# Antibody replacements against an AP2-like integrase domain

The target is an AP2-like DNA-binding integrase domain-containing protein from Actinomycetes: MKGSTFRRCACRNPETGKHYGQSCPKLSNKRHGVWNVRQELPADEDGNRRTFRRSGYASKTEAQADLDKVRALLAIPSDDDPEGRTRIGDLLASVAAKKEAIPDFEETKRRFRTGQSLTAHMTVSEWLDE

The starting antibody Fv has a heavy chain (HC) and a light chain (LC), each numbered sequentially: VH: QVQLVQSGAEVRKPGASVTVSCKTSGYTSDDDNVVWVRQAPGQGLEWMGVIDLYDGKTYFAQKFKGRVTLTRDTSTSTVFMELSSLRSDDTAIYYCAREVDADKNKPQVYAMVFWGQGTLVTVSS VL: DIVMTQSPLSLPVTPGEAASISCRSSQSLVDDKGDNALDWYLQKPGQSPQLLIYLASNRYTGVPHRFSGSGSGTEFTLKISRVEAEDVGVYYCMQSDYGYTFGQGTKVEIK

Modelled complex:
């Protein structure tokens, strides 16, 4: 599954009024624009394609750190565990949609291995059972 | 230390193409730019194009659009600049420069810190 | 296209004198982070260019403190407080906010 960090800006071509997008001539300046994360996710139960997307990073380092966290979570299920991949995909799709913090790797791995819900909020009882 | 080593001098006839290579050693950042700059005899520096090493995206000076191609081989840490449809006024020294984070204290401050030794390209009939 | 204009184009100096090089751009070089995307390079005789100043006023590592850059927007200055023999060469300003554009160069030489 492919993932990347990339820069994006809101500059408009003054002749057309449309956004330049990735053709913005200022993108040669590495300080121009805002860093983004994009990571392909496992399809949902119905086979629909999904992506983890997040914007607003001040630096490549900050964007890459989050991409690395997402990719680490995606690696928790084994290659021959399609249901496990879908569960992690569901978690990350929810995190992206709700603009929540990317879950802790060790806690997610523990919940995955024990069959606990990955998308439920941890209660005080669940926190104390660790 | 970081070194940029360019390929050797070239002689071409008008209408031909030339390729200059630029190999980086001693450095492994994947988000630098490689900038190509030329200098005709007795003249100043002239920007030609740039390649972003992260995504391979290229940007060119308007004067060179359509004649310059920039490519990279990440396995050898080498960038290639091809200039086609050569004319006698393309006789110049061609430099590659690596645009890297130049500031120890503040991230994301890019400048052309490392320069290759230059490659003389002579175009004569 | 951004036009970068340097003056003077030739600057003979006596060793120990101060030198001042001016650079003007056809449009503001203030980037979307609020910094001036203007660098200064020195090309010594027979050598590749070397970075002196980045973002208008910051000395690159190892550059002597006699070099200082100033200015903002469209007008910039490089100053050398006491020129030394090793400072001979051609000085270029360069904008990097919209592609790259070098000034014409200022040749500094000892009279």
């Amino acid at each position: 599954m492919k993932g990347s960090t990339f820069r994006r800006c809101a500059c408009r071509n003054p002749e057309t009024g449309k956004h330049y997008g990735q053709s913005c001539p200022k993108l040669s300046n590495k300080r121009h624009g805002v860093w983004n994360v994009r990571q392909e996710l496992p399809a949902d139960e119905d086979g629909n394609r999904r992506t983890f997307r997040r914007s607003g990073y001040a630096s490549k380092t900050e964007a890459q750190a989050d991409l690395d966290k997402v990719r680490a979570l995606l690696a928790i299920p084994s290659d021959d565990d399609p249901e496990g991949r879908t569960r992690i995909g569901d978690l990350l799709a929810s995190v992206a949609a709700k603009k929540e913090a990317i879950p802790d790797f060790e806690e997610t791995k523990r919940r995955f291995r024990t069959g606990q819900s990955l998308t439920a909020h941890m209660t005080v009882s669940e926190w104390l059972d660790e | 230390q970081v070194q940029l080593v360019q390929s050797g001098a070239e002689v071409r006839k008008p209408g031909a193409s030339v390729t200059v290579s630029c190999k980086t050693s001693g450095y492994t950042s994947d988000d630098d730019n490689v900038v190509w700059v030329r200098q005709a005899p007795g003249q100043g520096l002239e920007w030609m194009g740039v390649i972003d090493l992260y995504d391979g995206k290229t940007y060119f000076a308007q004067k060179f659009k359509g004649r310059v191609t920039l490519t990279r081989d990440t396995s050898t840490s080498t960038v290639f600049m091809e200039l086609s449809s050569l004319r006698s006024d393309d006789t110049a020294i061609y430099y590659c420069a690596r645009e890297v984070d130049a500031d120890k204290n503040k991230p994301q401050v890019y400048a052309m810190v490392f320069w290759g030794q230059g490659t003389l390209v002579t175009v004569s009939s | 296209d951004i036009v970068m204009t340097q003056s003077p184009l030739s600057l003979p100096v006596t060793p120990g004198e101060a030198a001042s090089i001016s650079c003007r751009s056809s449009q503001s070089l203030v980037d979307d982070k609020g910094d001036n995307a203007l660098d200064w390079y020195l090309q010594k005789p027979g050598q590749s260019p070397q970075l002196l100043i980045y973002l208008a006023s910051n000395r690159y590592t190892g550059v002597p403190h006699r070099f200082s850059g100033s200015g903002s927007g469209t007008e910039f200055t490089l100053k050398i407080s006491r020129v030394e023999a090793e400072d001979v060469g051609v000085y270029y300003c360069m904008q990097s906010d919209y592609g790259y554009t070098f000034g014409q160069g200022t040749k500094v030489e000892i009279k």

All structures and binding effects described here are computer predictions, not laboratory measurements.

## Round 1: HC Y54→I

What happens with HC Y54→I, in CDR-H2?

Prediction: Binding is essentially unchanged. Tyrosine hydrogen-bonds to target T5 and rests against T5 and K60, whereas isoleucine, lacking a polar group, keeps only the K60 packing. Nearby, HC D30 loses its salt bridge to target K60. The contacts do not explain why this costs so little, and the parent sequence stays.

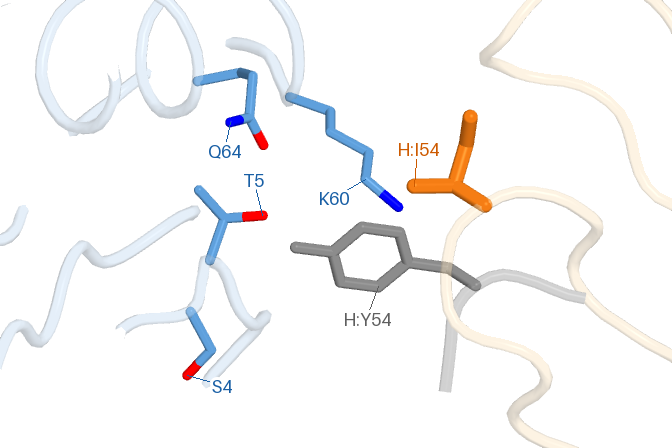
HC Y54→I near target T5 and K60, with the old side chain gray, the new one orange and target residues blue. Here and below, any dashes link polar atoms that lie close in one sampled model; the description keeps to bonds found in a majority of the models.

## Round 2: LC D35→S and LC Y98→H

What comes of pairing LC D35→S in CDR-L1 with LC Y98→H in CDR-L3?

Prediction: There is no clear gain or loss. Serine trades aspartate's salt bridge to target R31 for a hydrogen bond. Tyrosine lies against target P25 and K26, while the smaller histidine only grazes K26. The pair seems tolerated, but neither replacement is kept.

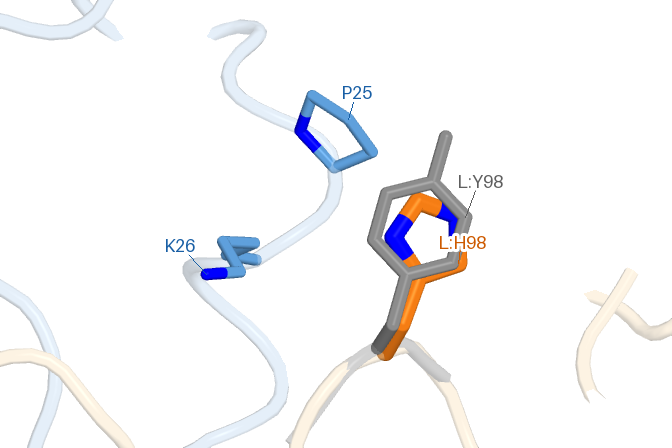
LC Y98→H beside target P25 and K26.

## Round 3: HC D31→G and LC D32→N

How does the antibody fare with HC D31→G in CDR-H1 and LC D32→N in CDR-L1?

Prediction: The pair brings a loss. In the parent sequence, HC D31 hydrogen-bonds through its backbone to target K30 and packs against K60, while LC D32 hydrogen-bonds to target H32 and the G33 backbone. The variant cannot be placed reliably on the target, so its contacts are unknown. Either replacement could be responsible, and both are dropped.

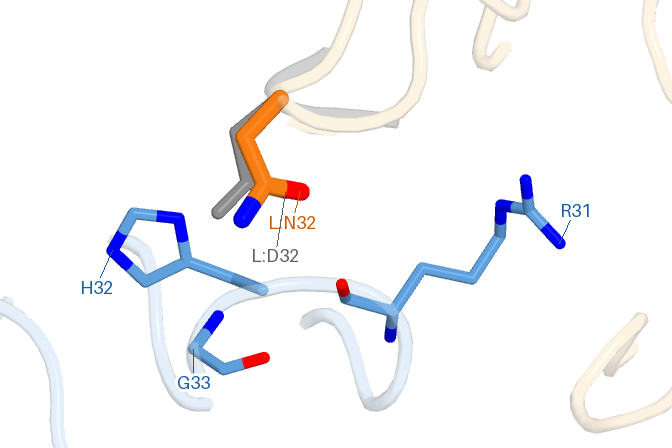
LC D32→N with target R31, H32 and G33.

## Round 4: LC D97→Y

What does LC D97→Y do in CDR-L3?

Prediction: Binding stays about level. Aspartate forms a salt bridge with target K26 and a hydrogen bond with N29. Tyrosine simply leans on K26, and the LC S96 backbone takes up bonding to N29, which may compensate. The parent sequence is retained.

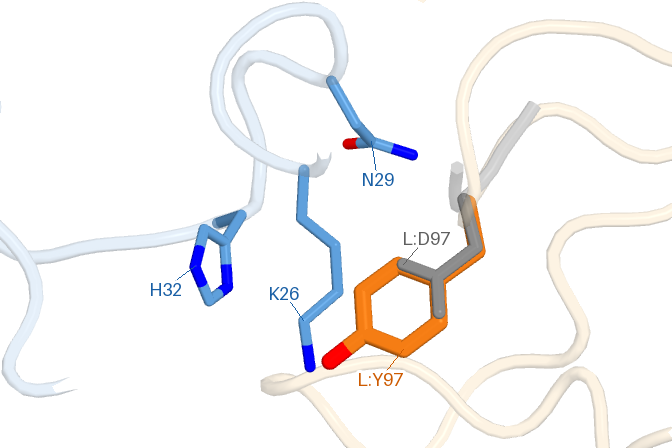
LC D97→Y among target K26, N29 and H32.

## Round 5: HC V50→Q

What follows from HC V50→Q, in CDR-H2?

Prediction: Neither a gain nor a loss emerges. Valine hardly reaches target S28, while the longer, polar glutamine hydrogen-bonds to its backbone. However, HC N33 and LC G99 lose their own bonds to S28, so the new bond appears to be an exchange rather than an addition. Valine stays.

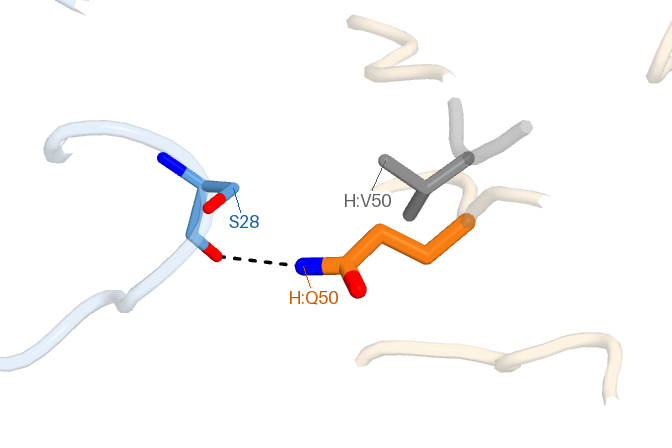
HC V50→Q next to target S28.

## Round 6: LC D32→Y

What is the effect of LC D32→Y, in CDR-L1?

Prediction: This is a gain. Aspartate's hydrogen bonds to target H32 and G33 give way to a ring lying across H32, G33 and V34, where a target loop enters a strand. Neighboring LC K33 shifts its bonding from the target R31 and G33 backbones to that of A58. Broad packing probably suits this patch better than a small charged group. LC Y32 joins the parent sequence.

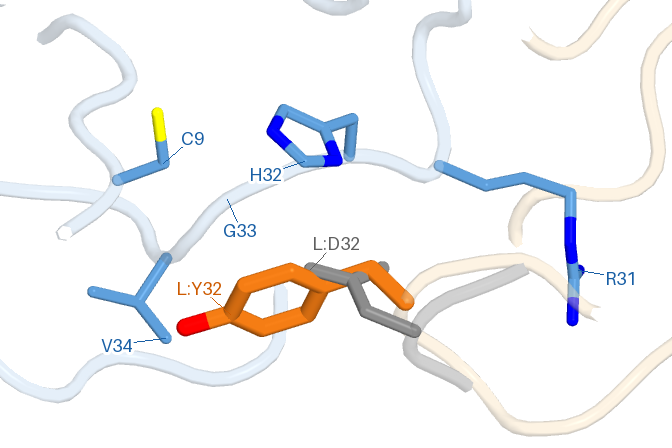
LC D32→Y with target C9, R31, H32, G33 and V34.

## Round 7: LC D97→E

How does LC D97→E, in CDR-L3, affect binding?

Prediction: A loss results. Glutamate preserves the salt bridge to target K26 and the hydrogen bond to N29, but not aspartate's packing on K26. LC Y98 also loses contact with target P25, and LC G99 its bond to S28. Keeping the same polar partners with a longer side chain may displace the loop. The replacement is discarded.

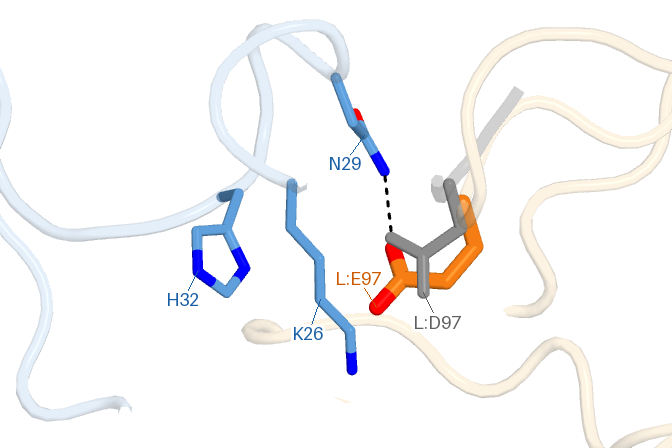
LC D97→E near target K26, N29 and H32.

## Round 8: HC Q108→Y

What happens when CDR-H3 carries HC Q108→Y?

Prediction: The design suffers a loss. Both residues hydrogen-bond through their backbone to target R31 and pack against S59, so the contacts leave the result unexplained. Glutamine remains in the parent sequence.

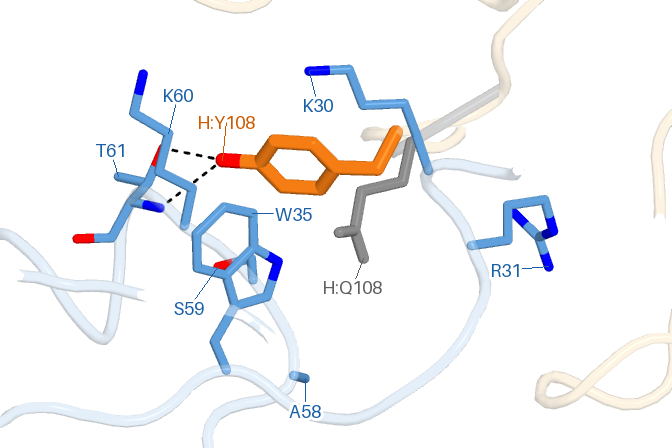
HC Q108→Y with target residues including R31, A58 and S59.

## Round 9: HC D31→N and LC D97→V

What do HC D31→N in CDR-H1 and LC D97→V in CDR-L3 do together?

Prediction: Together they yield a gain. Asparagine gives up the salt bridge that HC D31 makes with target K60 in the current parent sequence. It keeps the backbone bond to target K30, adds another hydrogen bond to K30, and packs against W35 and K60.

Valine forgoes the polar bonds to target K26 and N29 and only brushes them, while the LC S96 backbone again bonds to N29. Neither replacement is tested alone, so the credit cannot be divided. Both are carried forward.

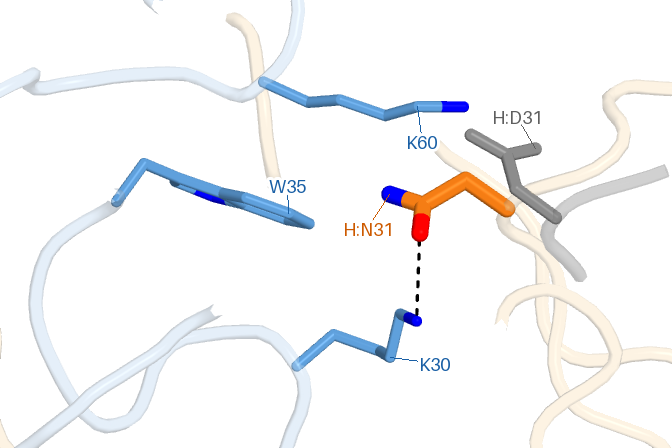
HC D31→N beside target K30, W35 and K60.

## Round 10: LC D31→Q

What is the result of LC D31→Q, in CDR-L1?

Prediction: The loss is large. Aspartate forms a salt bridge with target R31, which neutral glutamine cannot do, and the variant has no dependable modelled position on the target. This suggests that the charge pair helps anchor the antibody. Aspartate is retained.

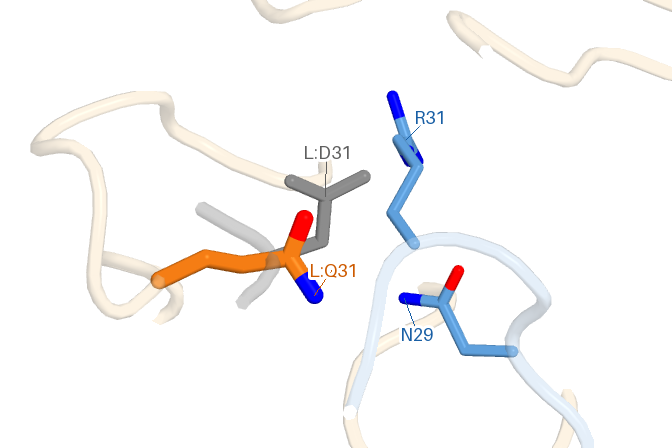
LC D31→Q with target N29 and R31.

## Round 11: HC Y54→H

How does HC Y54→H play out in CDR-H2?

Prediction: It produces a gain. Tyrosine now hydrogen-bonds to the side chain and backbone of target T5 and packs against W35 and K60. Histidine keeps the backbone bond and that packing, while also resting on T5 and hydrogen-bonding to K60. A compact ring with polar nitrogens seems well suited to linking the target's strand at T5 with its helix at K60. HC H54 enters the parent sequence.

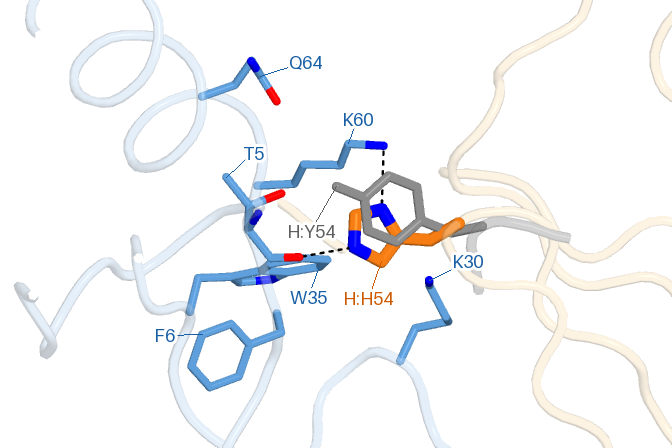
HC Y54→H among target residues including T5, W35 and K60.

## Round 12: HC N105→S

What does HC N105→S, in CDR-H3, mean for binding?

Prediction: Little changes. Neither residue makes lasting contact with the target, which may explain the tolerance. Elsewhere, HC K57 gains a bond to the target Q22 backbone and HC Q108 loses one to that of A58. The replacement is not adopted.

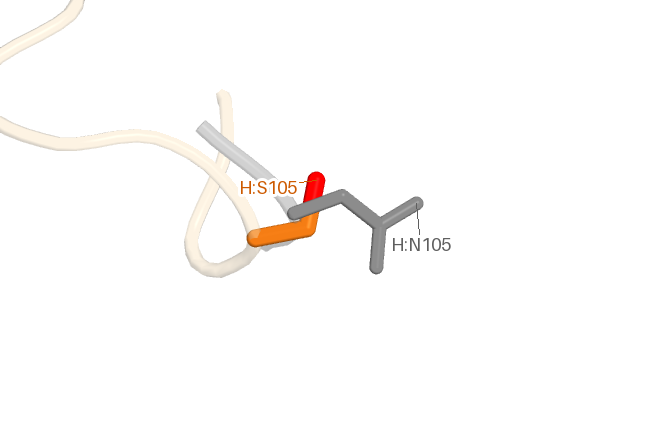
HC N105→S, with no target residue close enough to draw.

## Round 13: HC D30→E

What comes of HC D30→E, in CDR-H1?

Prediction: A large loss follows, although both acids form a salt bridge with target K60. Adjacent HC N31 loses its added hydrogen bond to target K30 and its packing on W35, and HC D52 no longer packs against K30. The longer side chain may hold its bridge at the expense of these neighbors. The parent sequence keeps aspartate.

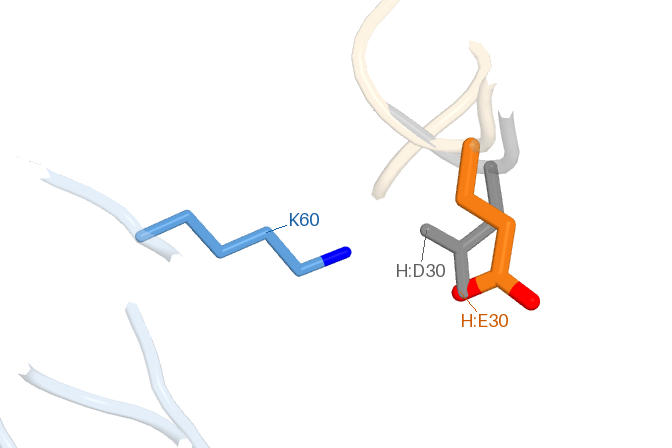
HC D30→E beside target K60.

## Round 14: LC Y32→I

How does the design respond to LC Y32→I, in CDR-L1?

Prediction: It shows a large loss. Tyrosine lies against target H32 and G33, whereas isoleucine makes only glancing contact with R31, H32 and G33. Hydrophobicity alone appears insufficient: the branched side chain offers neither a flat face nor hydrogen bonds. Tyrosine stays.

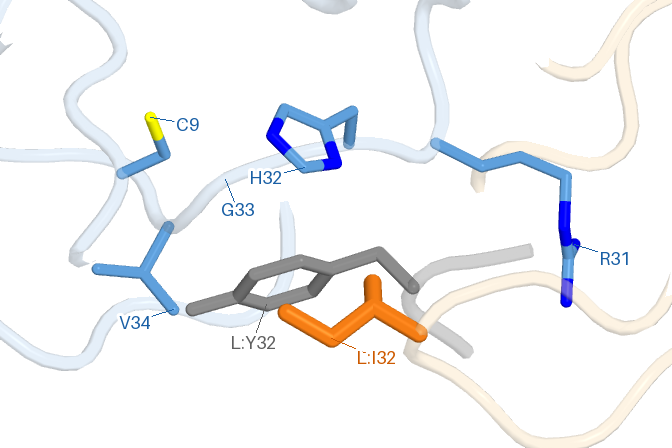
LC Y32→I with target C9, R31, H32, G33 and V34.

## Round 15: LC Y32→D

What happens with LC Y32→D, which restores the starting residue in CDR-L1?

Prediction: Reverting causes a loss. Aspartate recovers its hydrogen bonds to target H32 and the G33 backbone, but lacks the ring's packing on G33. Those bonds may explain why it costs less than isoleucine. The result agrees with round 6, and tyrosine is kept.

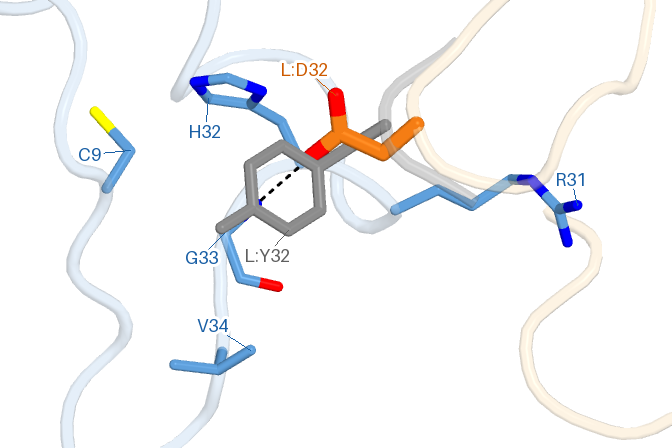
LC Y32→D near target R31, H32 and G33.

## Round 16: LC D31→T

What does LC D31→T do in CDR-L1?

Prediction: Binding takes a large loss. The salt bridge to target R31 disappears, and threonine finds no steady partner. Other bonds around R31 rearrange without making up for it. As with glutamine, the missing negative charge is the likely cause, and the parent sequence stands.

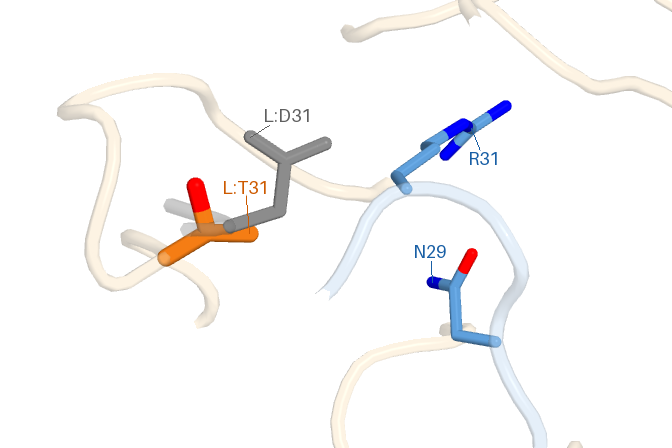
LC D31→T with target N29 and R31.

## The resulting design

The best design comes from round 11 and carries HC D31→N, HC Y54→H, LC D32→Y and LC D97→V. It shows a large predicted gain over the start, with a confidently modelled interface.

Its sequence is: VH: QVQLVQSGAEVRKPGASVTVSCKTSGYTSDNDNVVWVRQAPGQGLEWMGVIDLHDGKTYFAQKFKGRVTLTRDTSTSTVFMELSSLRSDDTAIYYCAREVDADKNKPQVYAMVFWGQGTLVTVSS VL: DIVMTQSPLSLPVTPGEAASISCRSSQSLVDYKGDNALDWYLQKPGQSPQLLIYLASNRYTGVPHRFSGSGSGTEFTLKISRVEAEDVGVYYCMQSVYGYTFGQGTKVEIK

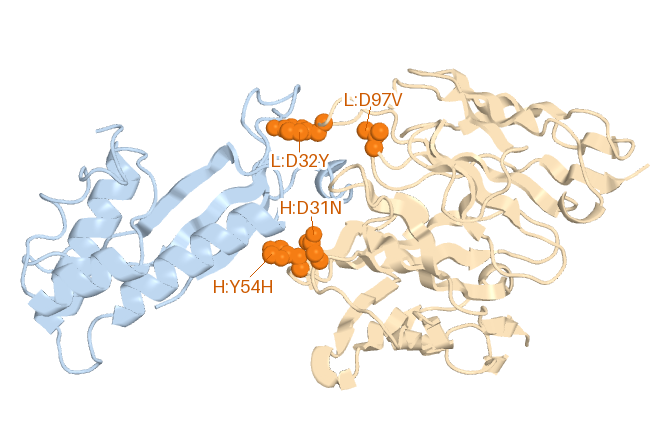
The whole final complex, with the target pale blue, the antibody pale orange and side chains that differ from the start as orange spheres.

## What does this target want from a binder?

The predictions favor acids placed against the target's basic residues: LC D31 and D35 at R31, HC D30 at K60, and HC D52 at R7 and K30. LC D31 looks especially important, and HC D30 does much better than a longer glutamate. LC D35 appears more forgiving, and the salt bridge from LC position 97 to target K26 seems dispensable.

They also favor rings that fit their sites: tyrosine at LC 32 across target H32 and G33, and histidine at HC 54 among target T5, W35 and K60. Asparagine at HC 31, reaching target K30 and W35, is supported only in combination with valine at LC 97.

The models argue against neutral replacements for LC D31, isoleucine or aspartate at LC 32, tyrosine at HC 108, and glutamate at HC 30 or LC 97. Even a replacement that preserves a salt bridge can bring a predicted loss, so the contacts of its neighbors deserve equal attention.